Scientist: How does an antibody fit a surface where acidic and basic side chains lie among exposed methionines and aromatic rings? Covering the greasy parts can also strip water from charges, which then need partners. That is the problem at this site on DNA (Cytosine-5)-methyltransferase 3B-like, from Clupeocephala.

The target sequence is: SQTEESSPISKPTPRNRRKHVYTDGKGFLRGELIWGKVKGFSWWPGMVTPWKSKTSPPGMRRVEWFGDGMFSESYTEGLMVFSAFNKCFCKNSYASLPVYKEAIYQIIELAGERCGKSFSGKGGTKEKELKLMLDWASEGFLPSGPEGFLPP

The starting antibody Fv is: VH: EVQLVESGGDLVKPGGSLKLSCAASGFDLDDYYMSWVRQTPDKRLEWVATISDYESRKYYPDTVKGRFTISRDNAKNTLYLQMSSLKSEDTAMYYCTRYSEDSEHGLFVAEYWGQGTSVTVSS VL: NIMMTQSPSSLAVSAGEKVTMNCKSSQSLFYDLYGRNRLAWYQQKPGQSPKLLIYWASTRASGVPDRFTGSGSGTDFTLTISSVQTEDLAVYYCHQRLIIRDNTFGGGTKLEIK

Here is the predicted structure of the unmutated complex.
């Protein structure tokens, strides 16, 4: 059968999922930088992305995990704001896991871009850049502070 | 049916510029990570650009960083690669690819490839 | 950047024979978080675009015949075709994407059918 029972009258054209808004009052809004628990690991850096459909279950967020570019649906209870860097950052994982190291680079890079912060000096290596990024994050994201990397 | 159709390949002189297009159909382009991969005349494959689905974050290898820009126009469902300061080493067939996001295995691989568009950089 | 080395660069076999080709990475591709290797194999037949064959080192993509087997872990990976068919004439590429900005292919192994 070809029946689609409803034809929307005066409904706006559906927009892509980028317009989804989390409305359950539990924080962690679209675009926010976060730490989340990943099974078998402590905290992993990620970003809240739009839900895949029009509505999300209360208390859930769609998270892109930095480093590997994979996605999960996580409860807000398992998330921390990215500004909790000193609490959530794992030095051992940074030293031993290349994907974790890249994840840290990606999230600090994005935070820096939002804050208008640059870490590249002329002639600097990737390792020197990473050192400056880690120092910035561990020292409180100055001068902008965490409010500087809130989503636009 | 998912389709990717590249266009805009041409013969250009070194130092020139060119903009490639990839028209996507069967899916919304802004829901997926997208990439450009090129194949040089010796048949080697080289990744040249990736754009994320959200916030349009862009990634490049050092070989093209600063010279190439990936972008997309969601209204036209079209991916672009703006190339400048072209070198003979940029001669290749350029493929548009779509990464899988919805795999239950969580694997990000180039699941769909276009037919390619040919770029030749020579005097 | 992770270097990917494939061997042999080319080989020719008769239909029905077993073929093994190798891929070696300069760094481990094992991703502890998921317990899997971020290694894929692509097949490119003459005049065609590459086609995904194997992902996670050993998982066949949809529609890939079971004569194709991926194996290996860490830095050493193998693609095996248990009984080569004439339509398997192609170049085979291994590919890694351990991290999003380090995305490299092997040089390819050209398979010819005698």
């Amino acid at each position: 059968s070809q029946t689609e029972e409803s034809s929307p009258i005066s409904k706006p054209t559906p927009r892509n999922r980028r317009k989804h808004v989390y409305t359950d009052g539990k924080g962690f809004l679209r675009g926010e930088l976060i730490w989340g628990k990943v099974k078998g690991f402590s905290w992993w850096p990620g970003m809240v992305t739009p839900w895949k459909s029009k509505t999300s279950p209360p208390g859930m967020r769609r998270v892109e995990w930095f480093g590997d570019g994979m996605f999960s649906e996580s409860y807000t209870e398992g998330l921390m704001v990215f500004s909790a860097f000193n609490k959530c950052f794992c030095k051992n994982s940074y030293a031993s896991l290349p994907v974790y190291k890249e994840a840290i680079y990606q999230i600090i890079e994005l935070a820096g871009e939002r804050c208008g912060k640059s870490f590249s000096g002329k002639g600097g290596t990737k390792e020197k850049e990473l050192k400056l990024m880690l120092d910035w994050a561990s020292e409180g994201f100055l001068p902008s502070g965490p409010e500087g990397f809130l989503p636009p | 049916e998912v389709q990717l159709v590249e266009s805009g390949g041409d013969l250009v002189k070194p130092g020139g510029s060119l903009k490639l297009s990839c028209a996507a159909s069967g899916f919304d382009l802004d829901d997926y990570y997208m990439s450009w991969v090129r194949q040089t005349p010796d048949k080697r494959l080289e990744w040249v650009a990736t754009i994320s689905d959200y916030e349009s974050r862009k990634y490049y290898p050092d070989t093209v960083k600063g010279r190439f820009t990936i972008s997309r126009d969601n209204a036209k469902n079209t991916l672009y690669l703006q190339m400048s300061s072209l070198k003979s080493e940029d001669t290749a067939m350029y493929y548009c690819t779509r990464y899988s996001e919805d795999s239950e295995h969580g694997l990000f691989v180039a699941e769909y490839w276009g037919q390619g568009t040919s770029v030749t950089v020579s005097s | 950047n992770i270097m990917m080395t494939q061997s042999p660069s080319s080989l020719a076999v008769s239909a029905g024979e077993k073929v093994t080709m190798n891929c070696k990475s300069s760094q481990s591709l094992f991703y502890d978080l998921y317990g899997r290797n971020r290694l894929a194999w692509y097949q490119q037949k003459p005049g065609q675009s590459p086609k995904l064959l194997i992902y996670w080192a050993s998982t066949r993509a949809s529609g890939v015949p079971d004569r194709f087997t991926g194996s290996g872990s860490g830095t050493d990976f193998t693609l095996t075709i248990s009984s080569v068919q004439t339509e398997d004439l192609a170049v085979y590429y291994c590919h890694q994407r351990l991290i999003i900005r380090d995305n490299t292919f092997g040089g390819g192994t050209k398979l010819e059918i005698k």

Colleague: All the structures and outcomes here reflect a computational model's picture of the interface, and none is a measurement. H: and L: mark the antibody's heavy and light chains, and unprefixed residues belong to the target. Numbering is sequential along each chain. Each candidate is compared with the template, the best design so far.

Scientist: What does H:Y59P + L:I99V do to the starting design?

Colleague: Predicted affinity decreases. H:Tyr59 only grazes Gln106, and proline loses that touch, while L:Val99 keeps isoleucine's contacts with Val99 and Glu102. Proline may strain the CDR-H2 backbone, but either mutation could be responsible.

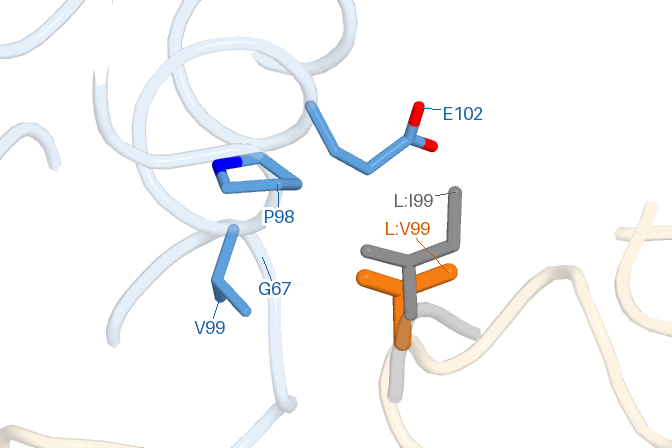
L:I99V near Pro98, Val99 and Glu102, with the old side chain gray, the new one orange and target residues blue. Here and below, any dashes link polar atoms that lie close in one sampled model; some don't hold up in repeat predictions, and the text doesn't count them.

Scientist: And H:D31G + L:Y31W?

Colleague: Predicted affinity is about the same. Glycine gives up a salt bridge and backbone hydrogen bond to Arg17. Tryptophan keeps tyrosine's hydrogen bond to Asp68 and contact with Val99, and reaches Trp44. The effects may cancel, or both may be small.

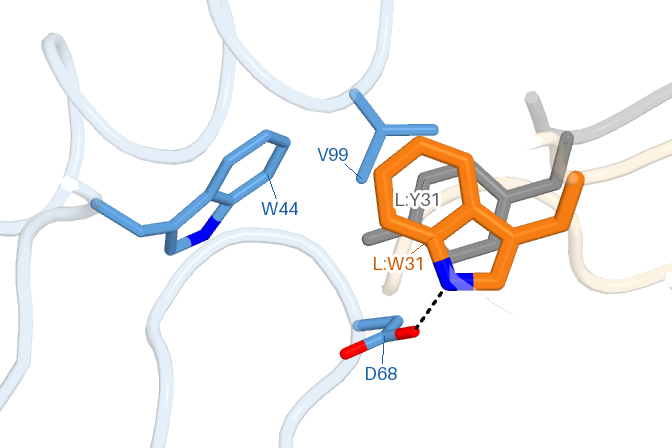
L:Y31W beside Trp44, Asp68 and Val99.

Scientist: What about H:Y33F + H:F108P?

Colleague: It is predicted to bind about as well. Without its hydroxyl, H:Phe33 loses the hydrogen bond to Glu64 and rests against Phe71. Neither H:Phe108 nor its proline replacement makes lasting contact with the target.

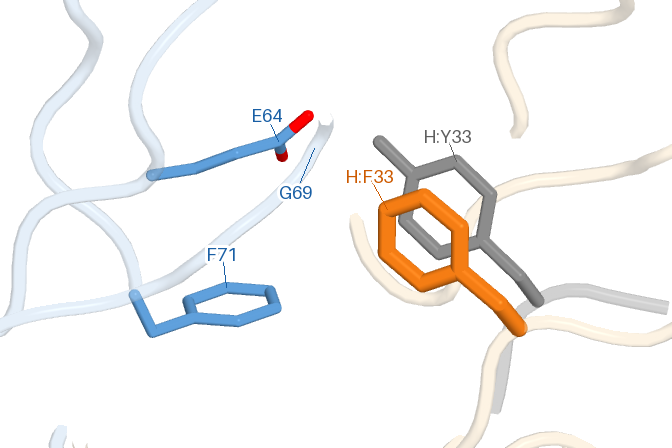
H:Y33F with Glu64, Gly69 and Phe71.

Scientist: How does H:Y54F + L:Y31K fare?

Colleague: Predicted affinity holds steady. H:Phe54 still lies against Arg30, Gly31, Met47 and Pro50 and adds Thr49, suggesting that the hydroxyl is dispensable. L:Lys31 stays beside Val99 and replaces the hydrogen bond to Asp68 with a salt bridge.

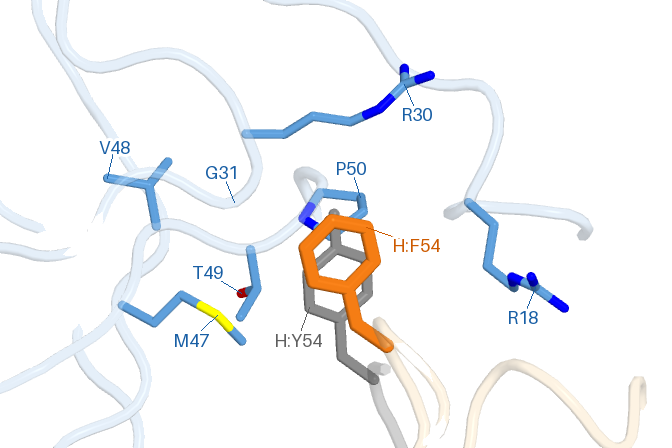
H:Y54F among Arg30, Gly31, Met47, Thr49 and Pro50.

Scientist: And H:Y54R + H:E55F?

Colleague: This candidate is predicted to bind more weakly. H:Arg54 keeps only Pro50 of the ring's contacts and brings positive charge near Lys19 and Arg30. H:Phe55 touches Gly31 and Met47 but cannot keep glutamate's salt bridge to Arg114, and the antibody shifts position. Both mutations plausibly suit this basic patch poorly.

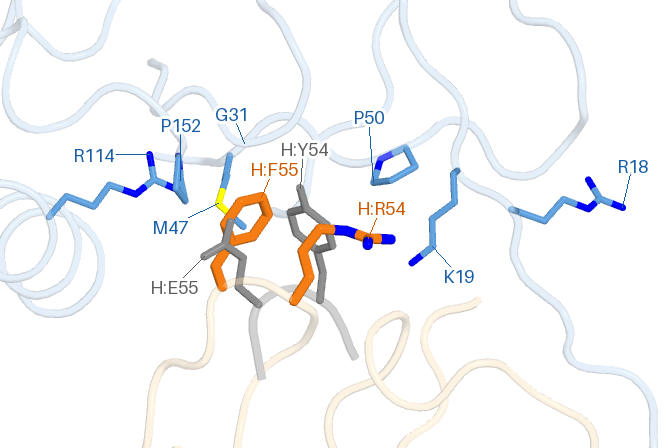
H:Y54R + H:E55F near Lys19, Met47, Pro50 and Arg114.

Scientist: What happens with H:D30L + L:I99Y?

Colleague: It is predicted to bind worse. Leucine still touches Arg18, but without aspartate's salt bridge or backbone hydrogen bond. L:Tyr99 keeps Val99 and trades Glu102 for Pro98, while neighboring L:Leu98 loses Val99. The cost could come from either chain.

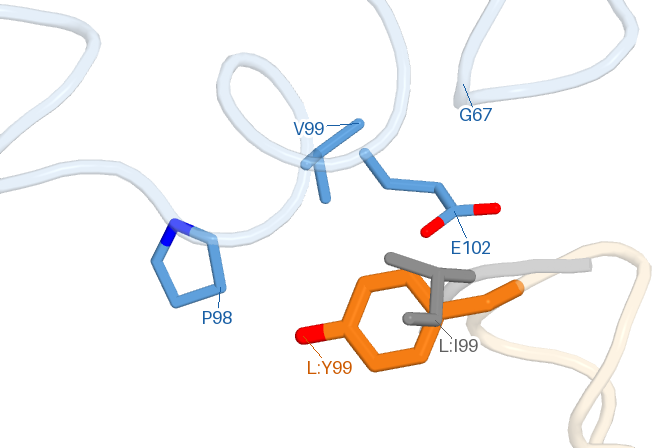
L:I99Y beside Pro98, Val99 and Glu102.

Scientist: And with H:R57G + H:F108L?

Colleague: Predicted affinity decreases. H:Arg57 pairs with Glu64 and lies against Phe66 and Leu110, and glycine loses all of that. H:Leu108, like phenylalanine, has no stable contact, so the missing arginine is the likelier cause.

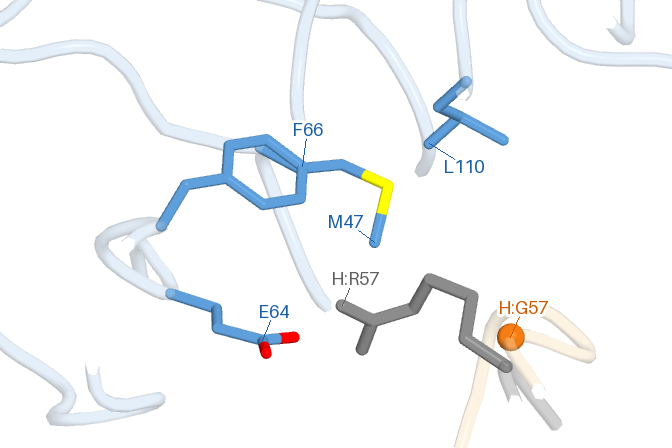
H:R57G with Glu64, Phe66 and Leu110.

Scientist: What about H:R57K + L:I99V?

Colleague: The pair is predicted to bind more weakly. Lysine retains the Glu64 salt bridge and Phe66 contact but loses Leu110, so charge alone may not replace arginine's broad, flat tip. L:Val99 keeps the same partners as isoleucine, though it could still contribute to the loss.

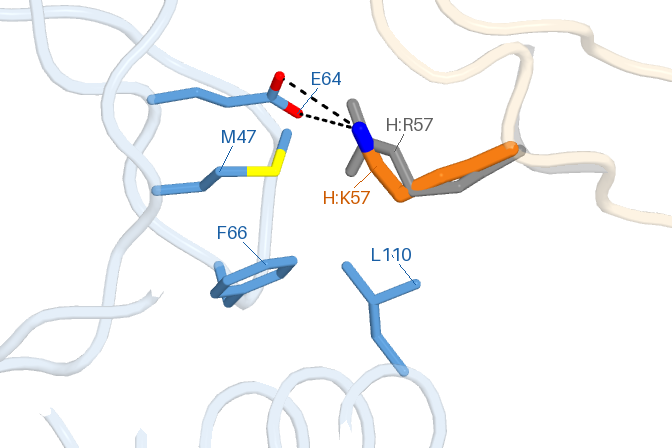
H:R57K near Glu64, Phe66 and Leu110.

Scientist: How about L:Y31S + L:L33W?

Colleague: Predicted affinity is essentially unchanged. Serine loses tyrosine's hold on Asp68 and Val99. Tryptophan keeps leucine's contacts with Val38, Phe41 and Trp44 and extends to Trp65, perhaps compensating.

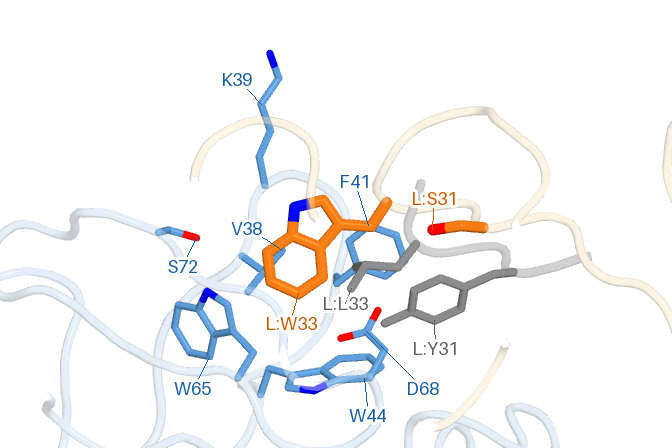
L:Y31S + L:L33W among Val38, Phe41, Trp44, Trp65 and Asp68.

Scientist: What comes of H:D53E + H:E101I?

Colleague: It is predicted to bind much like the template. H:Ile101 touches Met70, giving up Phe71 and the salt bridges to Arg17 and Arg62. H:Glu53, longer than aspartate, picks up those same partners. Apparently either loop can supply the acid.

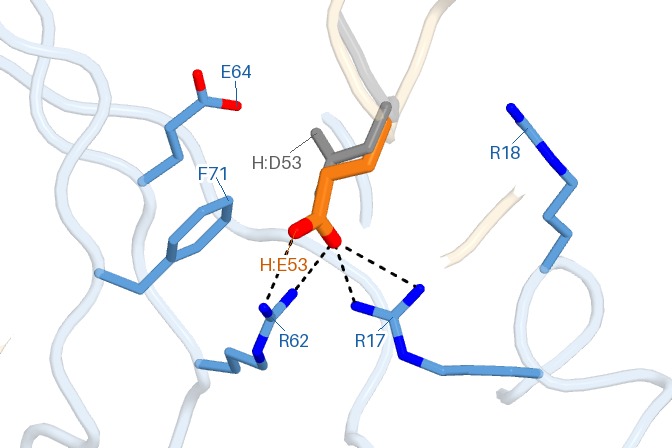
H:D53E with Arg17, Arg18, Arg62 and Phe71.

Scientist: And L:R38E + L:L98M?

Colleague: Predicted affinity stays level. L:Arg38 only brushes Asp68 and Met70, and glutamate brushes just Met70, which may explain why reversing the charge is tolerated. L:Met98 exchanges leucine's contact with Val99 for glancing touches on Val99 and Asp68.

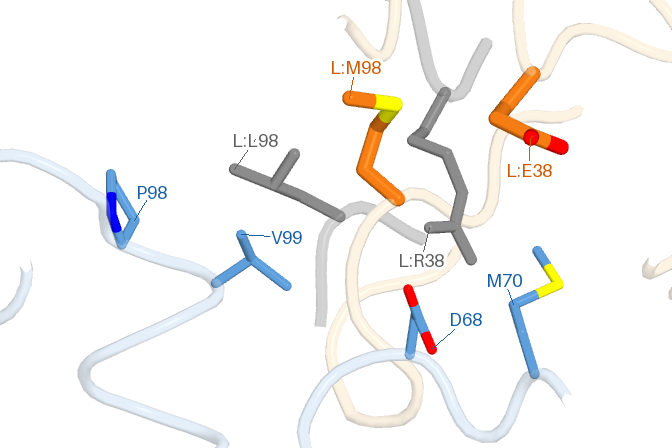
L:R38E + L:L98M near Asp68, Met70 and Val99.

Scientist: What does H:E55K + L:D32E do?

Colleague: Predicted affinity decreases. H:Lys55 still touches Met47, but the salt bridge to Arg114 is gone. L:Glu32 preserves aspartate's charge and its contact with Leu97, so the heavy-chain charge reversal is the likelier cause.

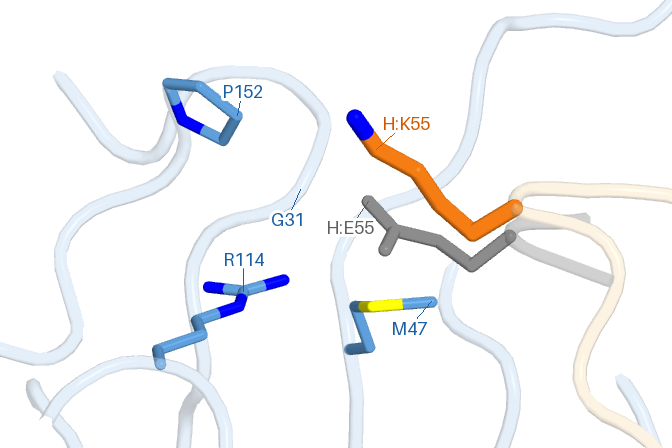
H:E55K beside Met47 and Arg114.

Scientist: And H:Y33F + L:D32K?

Colleague: There is no clear change in predicted affinity. H:Phe33 loses the hydrogen bond to Glu64 but touches both that residue and Phe71. L:Lys32 meets Leu97 as aspartate does, suggesting that charge matters little there.

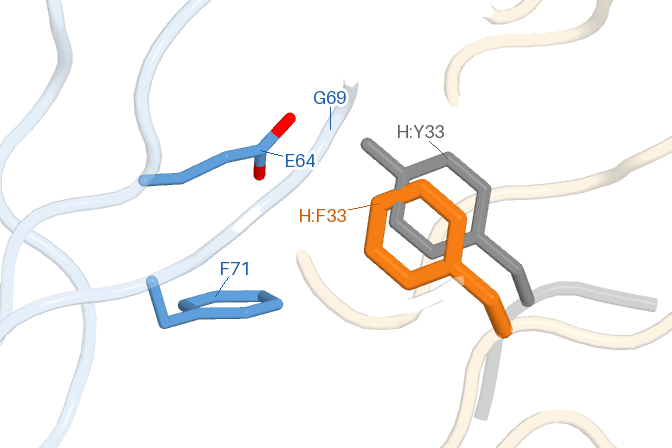
H:Y33F near Glu64, Gly69 and Phe71.

Scientist: How does H:G106Y + L:Y31W compare?

Colleague: It is predicted to bind about equally well. H:Tyr106 settles against Met70, which glycine only skims, and L:Trp31 adds Trp44 while keeping the Asp68 hydrogen bond. However, the antibody shifts, L:Leu33 loses Trp44 and H:Glu55 loses Met47, possibly offsetting the gains.

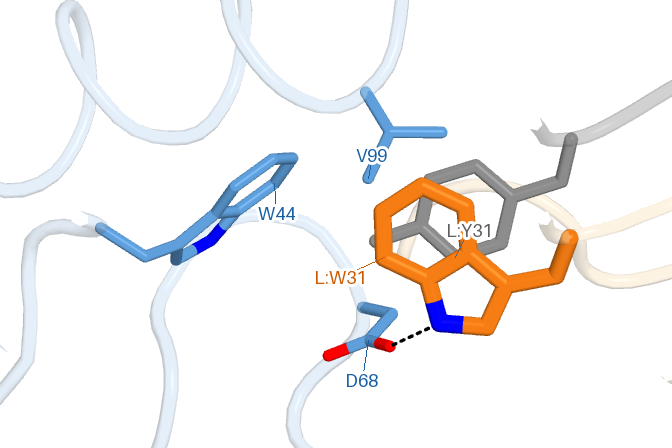
L:Y31W with Trp44, Asp68 and Val99.

Scientist: What about H:Y54F + L:Y34V?

Colleague: Predicted affinity is about the same, so the starting design remains the template. H:Phe54 again keeps the ring's contacts and adds Thr49. L:Val34 scarcely reaches Met70, where tyrosine makes firm contact, at no evident cost.

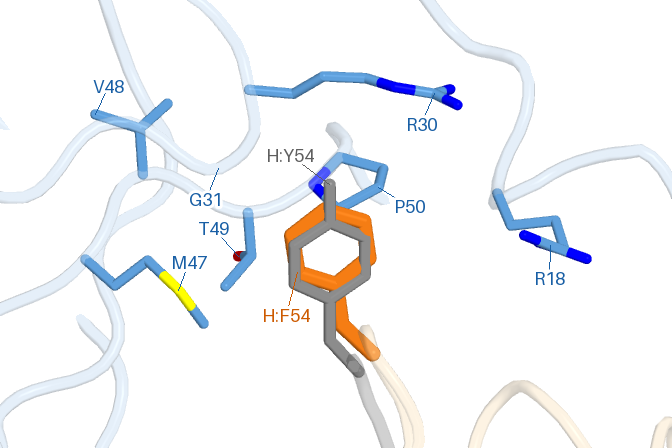
H:Y54F beside Arg30, Met47, Thr49 and Pro50.

Scientist: And H:S103E + L:L33R?

Colleague: This candidate is predicted to bind more tightly and becomes the template. L:Arg33 keeps leucine's contacts with Val38, Phe41 and Trp44, adds Trp65 and forms a salt bridge with Asp68. Arginine can lie against aromatic rings while pairing with an acid, which seems to suit this patch. H:Glu103 only grazes Met70 and Phe71, where serine has no stable contact. The contacts point to the arginine, though the mutations are not tested separately.

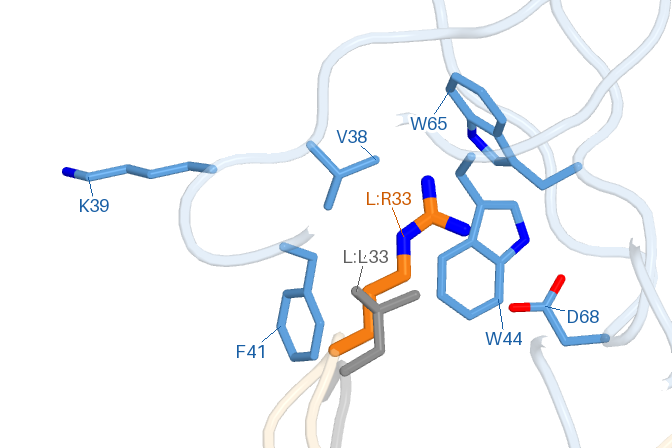
L:L33R among Val38, Phe41, Trp44, Trp65 and Asp68.

Scientist: On that template, what does H:S100T + H:F108R do?

Colleague: Predicted affinity increases, and both mutations carry forward. Unlike phenylalanine, H:Arg108 engages the target, pairing with Glu64, hydrogen bonding to the Gly69 backbone and lying against Phe71, despite the nearby positive charge of Arg62. Neither H:Ser100 nor H:Thr100 makes lasting contact.

The antibody also shifts. H:Arg57 leaves Glu64 for Glu109 and Glu113, H:Glu55 regains a Met47 contact lost in the previous step, and H:Leu107 releases Gly69 and Phe71. Better pairing of the target's acids may explain the gain, though threonine could help by shaping the loop.

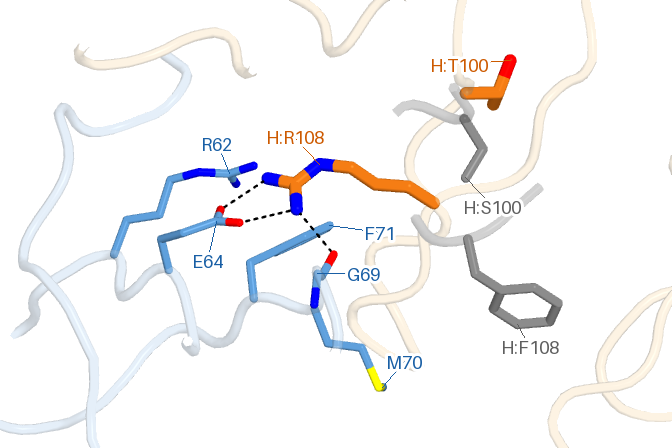
H:S100T + H:F108R near Arg62, Glu64, Gly69 and Phe71, with the old binder laid onto the new pose.

Scientist: Which design is best overall?

Colleague: The one carrying H:S100T + H:S103E + H:F108R + L:L33R, which is predicted to bind far better than the start and has a confidently modelled interface.

Its sequence is: VH: EVQLVESGGDLVKPGGSLKLSCAASGFDLDDYYMSWVRQTPDKRLEWVATISDYESRKYYPDTVKGRFTISRDNAKNTLYLQMSSLKSEDTAMYYCTRYTEDEEHGLRVAEYWGQGTSVTVSS VL: NIMMTQSPSSLAVSAGEKVTMNCKSSQSLFYDRYGRNRLAWYQQKPGQSPKLLIYWASTRASGVPDRFTGSGSGTDFTLTISSVQTEDLAVYYCHQRLIIRDNTFGGGTKLEIK

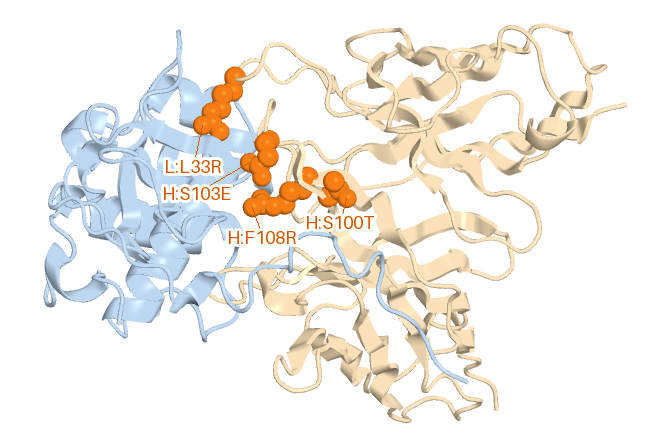
The whole final complex, with the target pale blue, the binder pale orange and side chains that differ from the start as orange spheres.

Scientist: So what does this target want from a binder?

Colleague: The predictions favor side chains that pair a charge while also covering nonpolar surface. L:Arg33 does this at Asp68 beside Trp44 and Trp65, H:Arg108 at Glu64 beside Phe71, and H:Arg57 at Glu109 and Glu113 beside Leu110. The basic patches are met by acids: H:Glu55 at Arg114, H:Asp53 at Arg17, and H:Glu101 and H:Glu103 at Arg62.

Around them, the predictions favor an aromatic ring at H:54, either tyrosine or phenylalanine, and keeping L:Ile99 against Val99 and Glu102. L:31 accepts varied side chains, and the hydroxyl of H:Tyr33 appears optional.

Scientist: And what should a designer avoid?

Colleague: Lower predicted affinity accompanies positive charge at H:54, loss of the acid at H:55, shorter side chains at H:57, proline at H:59, leucine at H:30, and valine or tyrosine at L:99. Because the mutations come in pairs, each of those warnings is an inference. Candidates adding aromatic bulk near Trp44 or Met70 show no net gain. The predictions instead favor arginine where a target acid borders aromatic rings, with the binder's own acids kept facing the target's arginines.